# A nanobody against an NlpC/P60 protein

The target is an NlpC/P60 domain-containing protein from Pseudomonadota. The site spans a helix with exposed hydrophobic side chains, the loop that follows it, and neighbouring strands bearing both nonpolar and charged residues.

Target sequence: MHITPVFRSRTWQLTAALLITATLAGCGHSPSKSAPPSGHTYSPVAPADPAAASSVLMRALGLVGTPYRYGGNTPESGFDCSGLVTYVYRDMLALNLPRTSRELAAIQGPKIATDRLTAGDLVFFGDKGNVWHVGIYVGEGRFVHAPSTGGTVRLDYLDGPYWRNHYTGAKRVLR

The binder is a nanobody of 113 residues, with binding loops CDR1, CDR2 and CDR3.

Starting sequence: DVQLQASGGGSVQAGGSLRLSCVASQNLSRLYAMGWYRQVPGSQRERVALIFGSNIFYAGSVEGRFTISRDNAKNSIYLQMNNLKPEDSAVYYCRAISSYDYWGQGTQVTVSS

Backbone model:
């Protein structure tokens, strides 16, 4: 008997749409999808360890569609934003990263300009120096993240209207 | 929304070949990743091949026998499956990722000994 998983896509799409609006908790709502930035291109920057970066990206992409769960850190329970990060890096590389987005943003390292981002970098979002969100950069201005309650792990654009206005920087955790 | 239409399954004897096709409803350039997964009854769906960014991944069990490719003009990806084994029998699914993941309907591949 053959399984057609049509319902999974429809279910996740509806859930994700609701959560995209909930992610903005503050003064508004994020658009249901970010328009690709016109005319802006990210230069490809090769990671120093391409195999490690590829492993991280592959795992993160496999988790797209996983429900958001506040405090979550496994595929079975769901993820919050930093729980996704800590899970992927531990599962694929045995790399133990701090658990919260604020702690992740405090990792020692140089500033990384947006045109020097490479796959596997962590990207951070917040307001007035207060980091409240993190994702995994996957190249071409895209990042994977667990956005908020009611949503699922998904890709978004750094230059999307909402995320651009909250971007605070990046950290390189792969050598 | 991305609609995916997979085709090309069928029955072959061990050692044979099949080519699966998947047509997307939008330009492949708008998709971050595309690939093929397979599932046998009672098992979890497993990743067979995936294109993401500049990378191509193959499951170890199919490496060297299967080739994923794309044709941007036809909004299509393909899976060329050579030297098929009975263990390759499964329902094969096309997947695409833009902001969310999308799945096509399955196409059955049956390999007899």

All structures and binding outcomes here are computed predictions, with nothing measured in an experiment. Each step changes the running best, which at first is the starting design. Numbering is sequential along each chain and follows no antibody scheme.

## CDR3 and CDR1 across the site

Step 1. The binder's Asp101, in CDR3, rests against target Val64. What does D101Y do to predicted affinity?

Prediction: It reduces it sharply, and the variant cannot be placed on the target with confidence. A bulky ring may fit poorly beside this target loop.

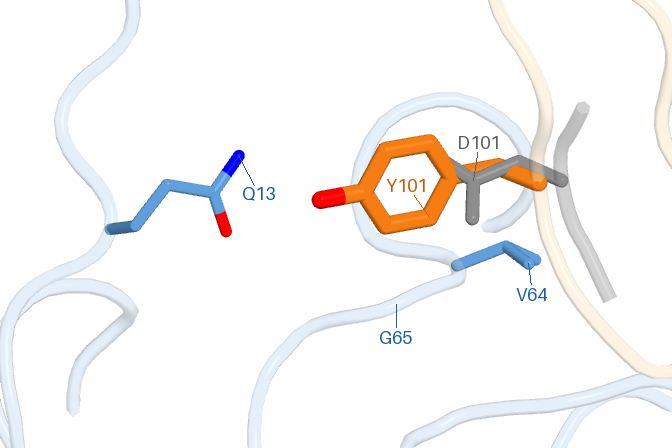
D101Y beside target Gln13, Val64 and Gly65, with the old side chain gray, the new one orange and target residues blue. Only one of the repeated predictions is pictured each time, with dashes for its possible hydrogen bonds; the discussion ignores those that don't recur across predictions.

Step 2. In CDR1, Tyr32 lies against target Leu61, Val138 and Leu155 and hydrogen-bonds to the Val138 backbone. In CDR3, Tyr100 leans on target Arg154. Are Y32T and Y100R together expected to increase affinity?

Prediction: No; a large decrease is expected, with no reliable binding arrangement. An arginine might be repelled by target Arg154, but the effects of the two changes cannot be separated.

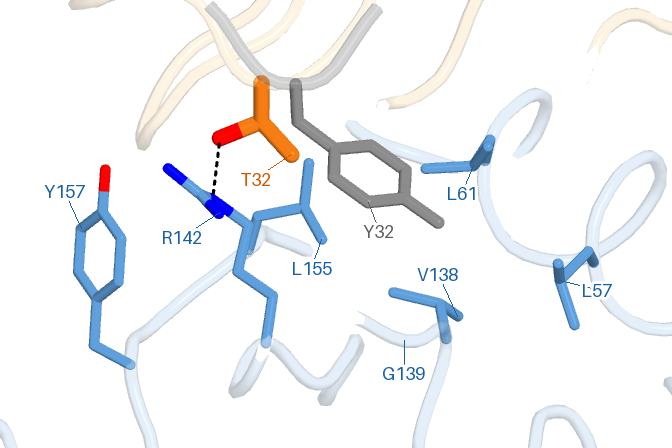
Y32T among target residues including Leu61, Val138, Arg142 and Leu155.

Step 3. Arg95 in CDR3 hydrogen-bonds to the target backbone at Leu61 and Val64. If the R95D variant were made, would it be expected to lose grip?

Prediction: Yes, its modelled grip loosens greatly, and its position becomes uncertain. Aspartate probably sits badly near backbone carbonyl oxygens, which carry partial negative charge.

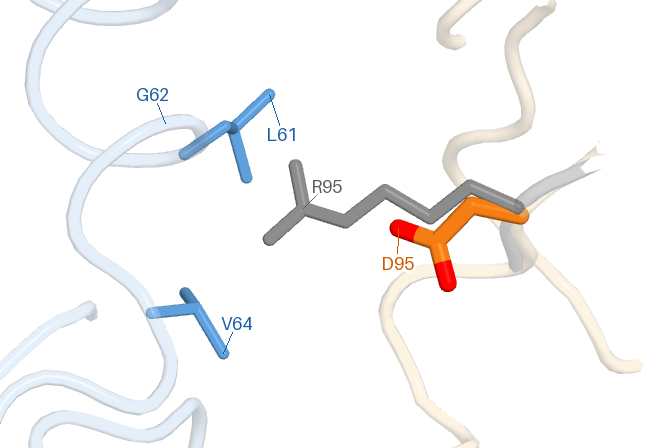
R95D laid onto the earlier design's pose, with target Leu61, Gly62 and Val64.

Step 4. Ile97 in CDR3 nestles against target Leu61 and Val64. Should the I97D variant bind worse than the running best?

Prediction: Yes, far worse in the model, which finds no dependable complex. Placing a charge against nonpolar side chains likely strips away its water with little in return.

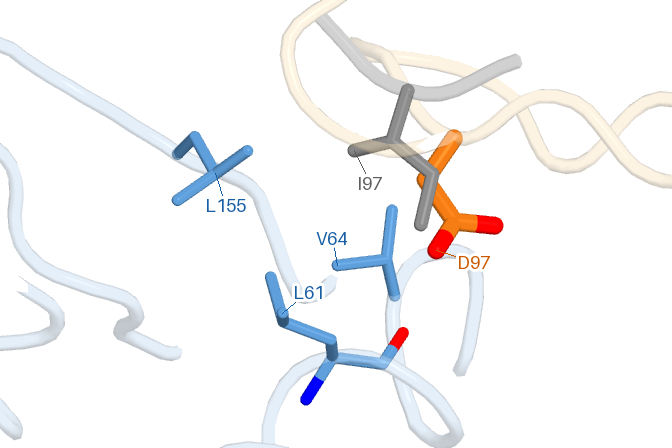
I97D with target Leu61, Val64 and Leu155.

Step 5. Binder Ile97, against target Leu61 and Val64, can also be exchanged for its isomer leucine. Is I97L harmful or helpful?

Prediction: Very harmful to computed binding, apparently, and again the placement is uncertain. Leucine is similarly hydrophobic but branches farther from the backbone, so shape seems to matter too.

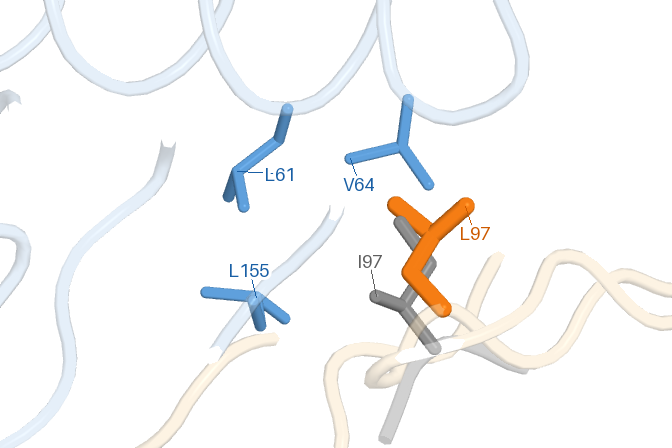
I97L with target Leu61, Val64 and Leu155.

Step 6. Binder Arg95 offers its positively charged guanidinium group to the backbone of target Leu61 and Val64. What does R95K do to predicted affinity?

Prediction: It lowers it greatly, leaving no trustworthy pose. Positive charge alone appears insufficient, and lysine's more concentrated charge may be harder to accommodate beside this nonpolar surface.

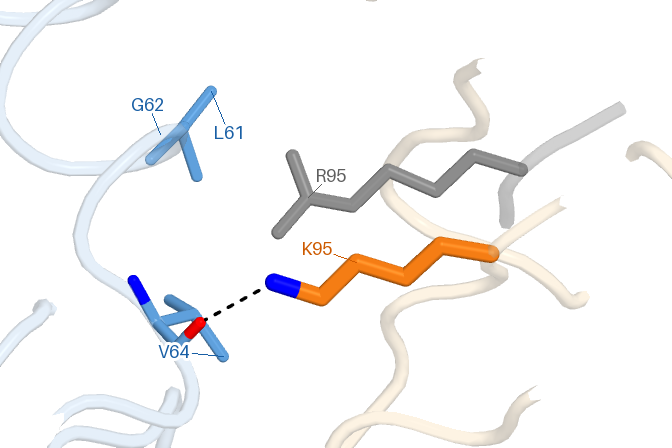
R95K near target Leu61, Gly62 and Val64.

Step 7. Binder Tyr32 covers target Leu61, Val138 and Leu155 and bonds to the Val138 backbone. Is Y32D expected to increase affinity?

Prediction: Yes, an increase is expected, and this variant becomes the running best. Asp32 forms a salt bridge with target Arg142, and the binder shifts. Its Leu31 now touches target Glu140 and makes a backbone hydrogen bond to Arg142, while its Phe52 reaches target Val138. Binder Arg95 loses its bond to target Leu61. The charge pair and the new seating plausibly outweigh the lost ring.

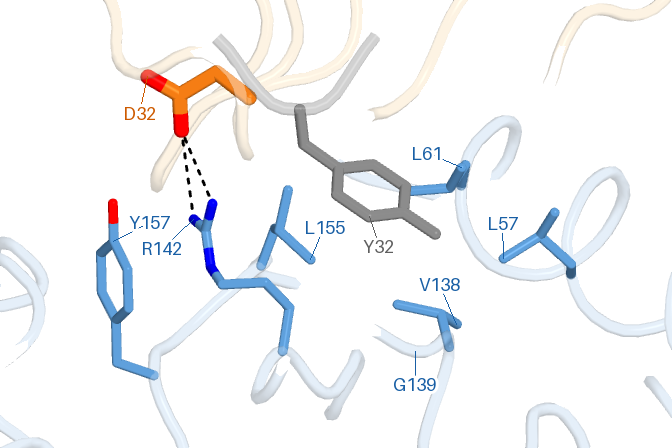
Y32D among target residues including Leu61, Val138, Arg142 and Leu155.

## The hydrophobic patch and its edges

Step 8. In CDR3, Ile97 still touches target Leu61 and Val64, and Tyr100 lies against target Arg154. Would a variant with I97V and Y100F be expected to lose grip?

Prediction: Yes, its modelled grip loosens. Val97 meets target Val64 and Leu155, while Phe100 only grazes the surface. Binder Leu31 loses its contacts with target Glu140 and Arg142, and binder Leu50 leaves target Leu61. New contacts from binder Asp32 to target Leu155 and from binder Arg95 to the Leu61 backbone apparently fail to compensate. Neither change can be blamed alone.

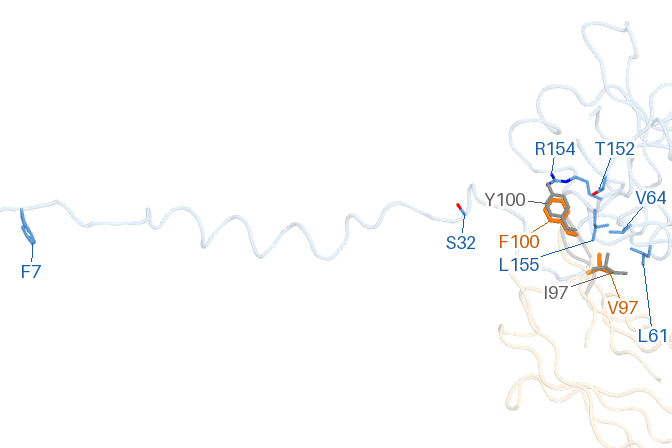
I97V and Y100F with target residues including Leu61, Val64, Arg154 and Leu155.

Step 9. Ala33 in CDR1 just brushes target Leu61, and Phe57 in CDR2 lies on the target helix at Ser54, Leu57 and Met58. Should A33W with F57M bind worse than the running best?

Prediction: Yes, much worse binding is predicted, with no convincing pose. Tryptophan may crowd the helix, or methionine may cover it less well than a ring; this step cannot tell which.

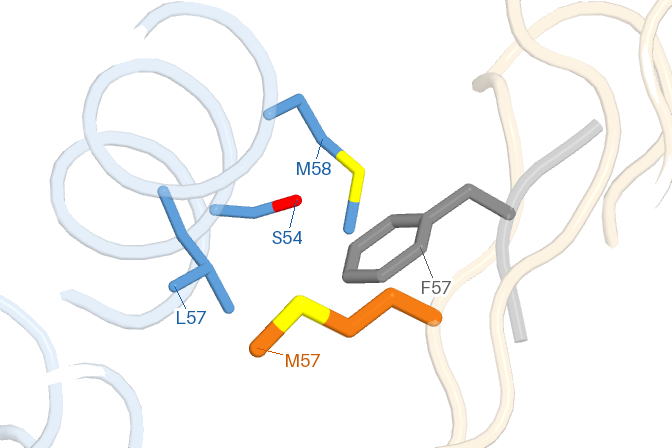
F57M against target Ser54, Leu57 and Met58.

Step 10. Phe52 in CDR2 contacts target Leu57, Leu61, Val138 and Arg142. Is F52S harmful or helpful?

Prediction: Strongly harmful to modelled binding, and no clear complex emerges. Small, polar serine probably cannot fill the space between helix and strands as the ring does.

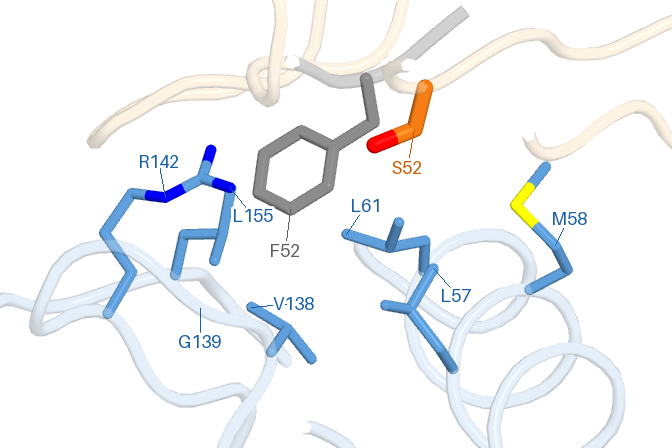
F52S with target residues including Leu57, Leu61, Val138 and Arg142.

Step 11. Binder Arg95 now touches target Gly62 and hydrogen-bonds to the backbone of Gly62 and Val64. What does R95L do to predicted affinity?

Prediction: It leaves it about the same, and the running best keeps arginine. Leu95 makes no lasting target contact, so those hydrogen bonds seem dispensable in this pose. Aspartate and lysine may have suffered more from the charges they introduced, although both were tried before the binder shifted.

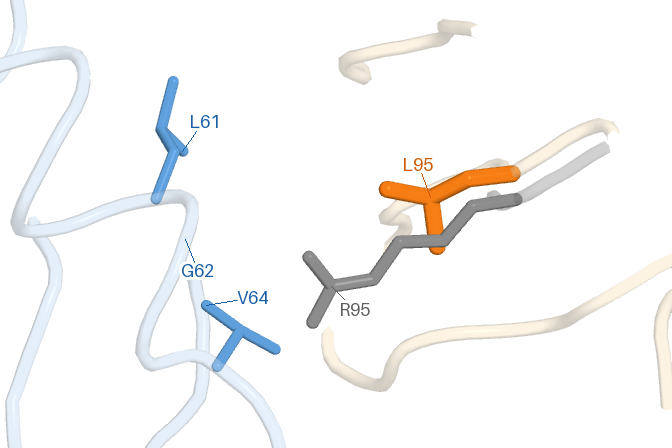
R95L near target Leu61, Gly62 and Val64.

Step 12. Asp32 in CDR1 forms the salt bridge with target Arg142. Is D32E expected to increase affinity?

Prediction: No; a decrease is expected. Glu32 keeps the charge but holds no consistent contact. Its extra methylene likely puts the carboxylate out of position for the bridge.

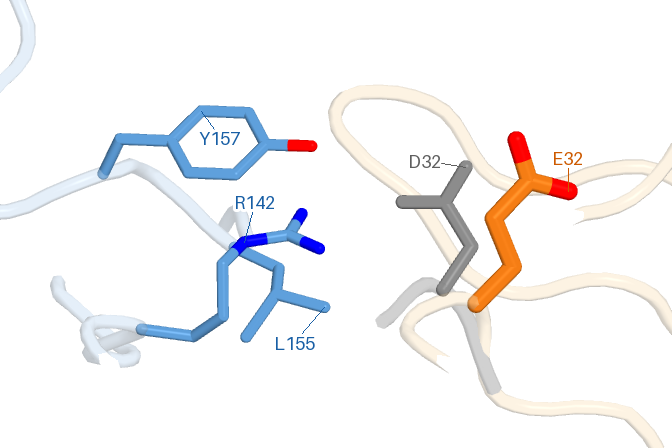
D32E with target Arg142, Leu155 and Tyr157.

Step 13. The binder's Phe57 spans the target's Ser54, Leu57 and Met58. If the F57L variant were made, would it be expected to lose grip?

Prediction: Yes, its computed grip loosens greatly. Of those helix residues, the new leucine reaches only Met58. Binder Leu50 gains contact with target Met58, and binder Ser99 adds a hydrogen bond to the backbone of target Leu155, but these seem a poor substitute for a broad aromatic face.

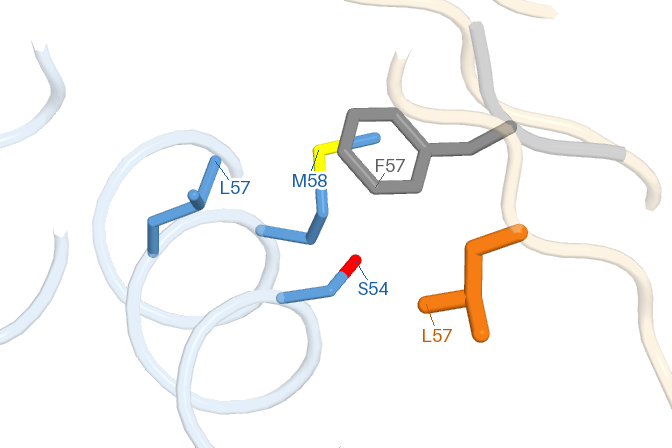
F57L against target Ser54, Leu57 and Met58.

Step 14. Asp101 in CDR3 still rests on target Val64. Is D101L harmful or helpful?

Prediction: Very harmful to predicted binding. Leu101 finds no stable partner and the binder moves, losing Arg95's bond to target Gly62 and Ile97's contact with target Leu61. As tyrosine also fared badly, aspartate may help shape CDR3, though its target contact alone does not explain the preference.

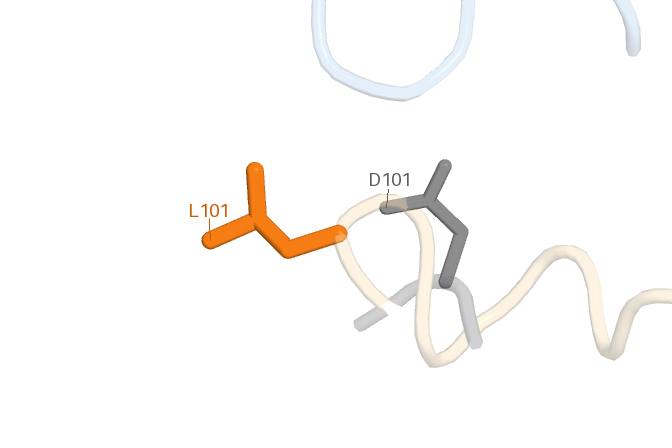
D101L with the old binder laid onto the new pose and no target residue near enough to draw.

## CDR3 along the target's strands

Step 15. Binder Ser98 now only skims target Leu155, and binder Tyr100 leans on target Arg154. Should a variant with S98E and Y100T bind worse than the running best?

Prediction: No, it is predicted to bind better, and both changes are carried forward. Glu98 touches target Ser34 and bonds through its own backbone to target Arg142, while Thr100 makes only glancing contact. Binder Phe52 trades target Leu57 for Gly139 and Glu140, and binder Arg95 moves a bond from target Gly62 to Leu61. Better seating against the strands may explain the gain, which this step cannot assign to either change.

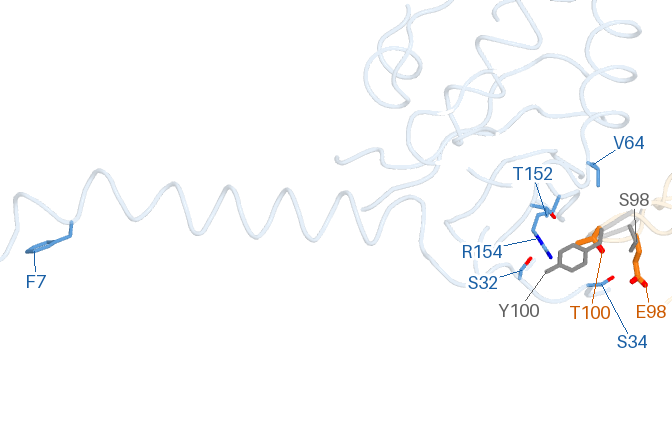
S98E and Y100T with target residues including Ser34, Val64, Thr152 and Arg154.

Step 16. Binder Ser99 pairs with target Leu155 through a hydrogen bond between their backbones. What does S99Y do to predicted affinity?

Prediction: It raises it, and the change joins the running best. Tyr99 keeps the backbone pairing, lies against target Lys33, Arg154, Asp156 and Tyr157, and hydrogen-bonds to the backbone of target Ser34. The ring probably helps by covering surface beyond serine's reach, with a hydroxyl that suits the polar surroundings.

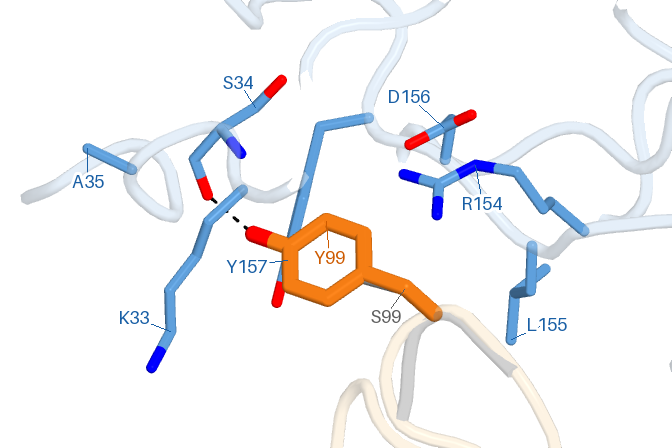
S99Y among target residues including Lys33, Ser34, Arg154, Asp156 and Tyr157.

Step 17. The backbone of binder Glu98 hydrogen-bonds to target Arg142. Is E98S, which restores the original serine, expected to increase affinity?

Prediction: No; a decrease is expected, so glutamate stays. Ser98 loses that bond and merely brushes target Val64 and Leu155. Binder Leu31 parts from target Tyr157, and binder Phe52 from target Gly139 and Glu140. Glutamate thus seems to contribute in its own right, perhaps by positioning the loop's backbone.

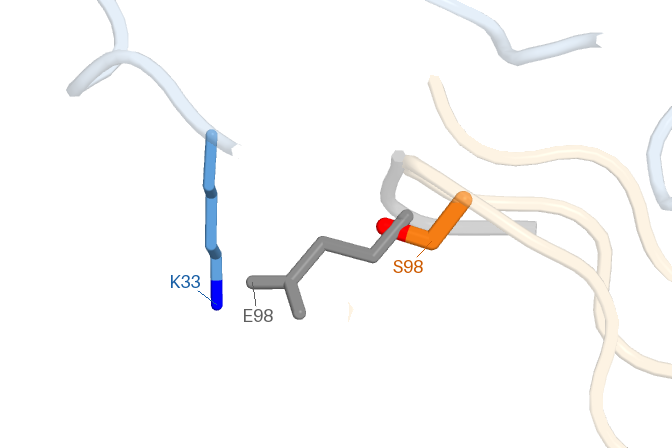
E98S near target Lys33.

## The whole interface

The overall best design comes from step 16 and carries Y32D, S98E, S99Y and Y100T. It is predicted to bind far better than the start, and its interface is modelled with confidence.

Final sequence: DVQLQASGGGSVQAGGSLRLSCVASQNLSRLDAMGWYRQVPGSQRERVALIFGSNIFYAGSVEGRFTISRDNAKNSIYLQMNNLKPEDSAVYYCRAIEYTDYWGQGTQVTVSS

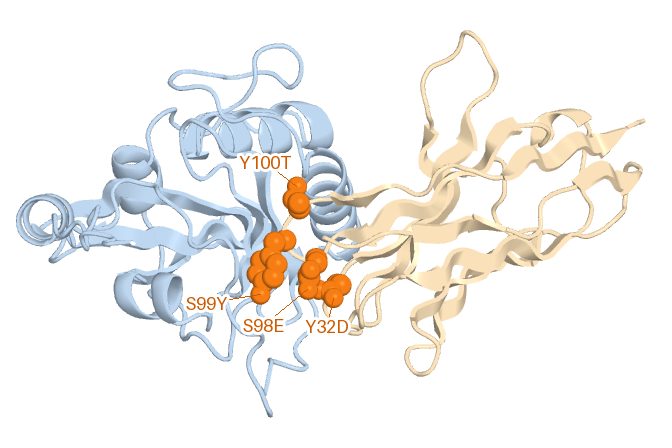
The final complex, with the target pale blue, the binder pale orange and side chains that differ from the start as orange spheres.

The predictions favor a closely fitted hydrophobic centre. Binder Phe52 and Phe57 lay aromatic rings on the target helix, and binder Ile97 fits against target Leu61, Val64 and Leu155.

Around that centre, they favor engaging target Arg142 with a short acidic side chain at binder position 32 and with the backbones of binder Leu31 and Glu98. Binder Arg30 adds a salt bridge to target Glu140, though no step tests it. In CDR3, glutamate is preferred to serine at 98, tyrosine at 99 extends the interface, and aspartate is preferred at 101. Threonine is accepted at 100, although never tried alone, and position 95 takes arginine or, in the shifted pose, leucine.

The predictions argue against removing the rings at binder positions 52 and 57, putting aspartate at 95 or 97, or placing a large hydrophobic residue at 101. Even the conservative changes I97L, R95K and D32E lower predicted binding, which suggests that this target is sensitive to a side chain's length and shape as well as its chemical class.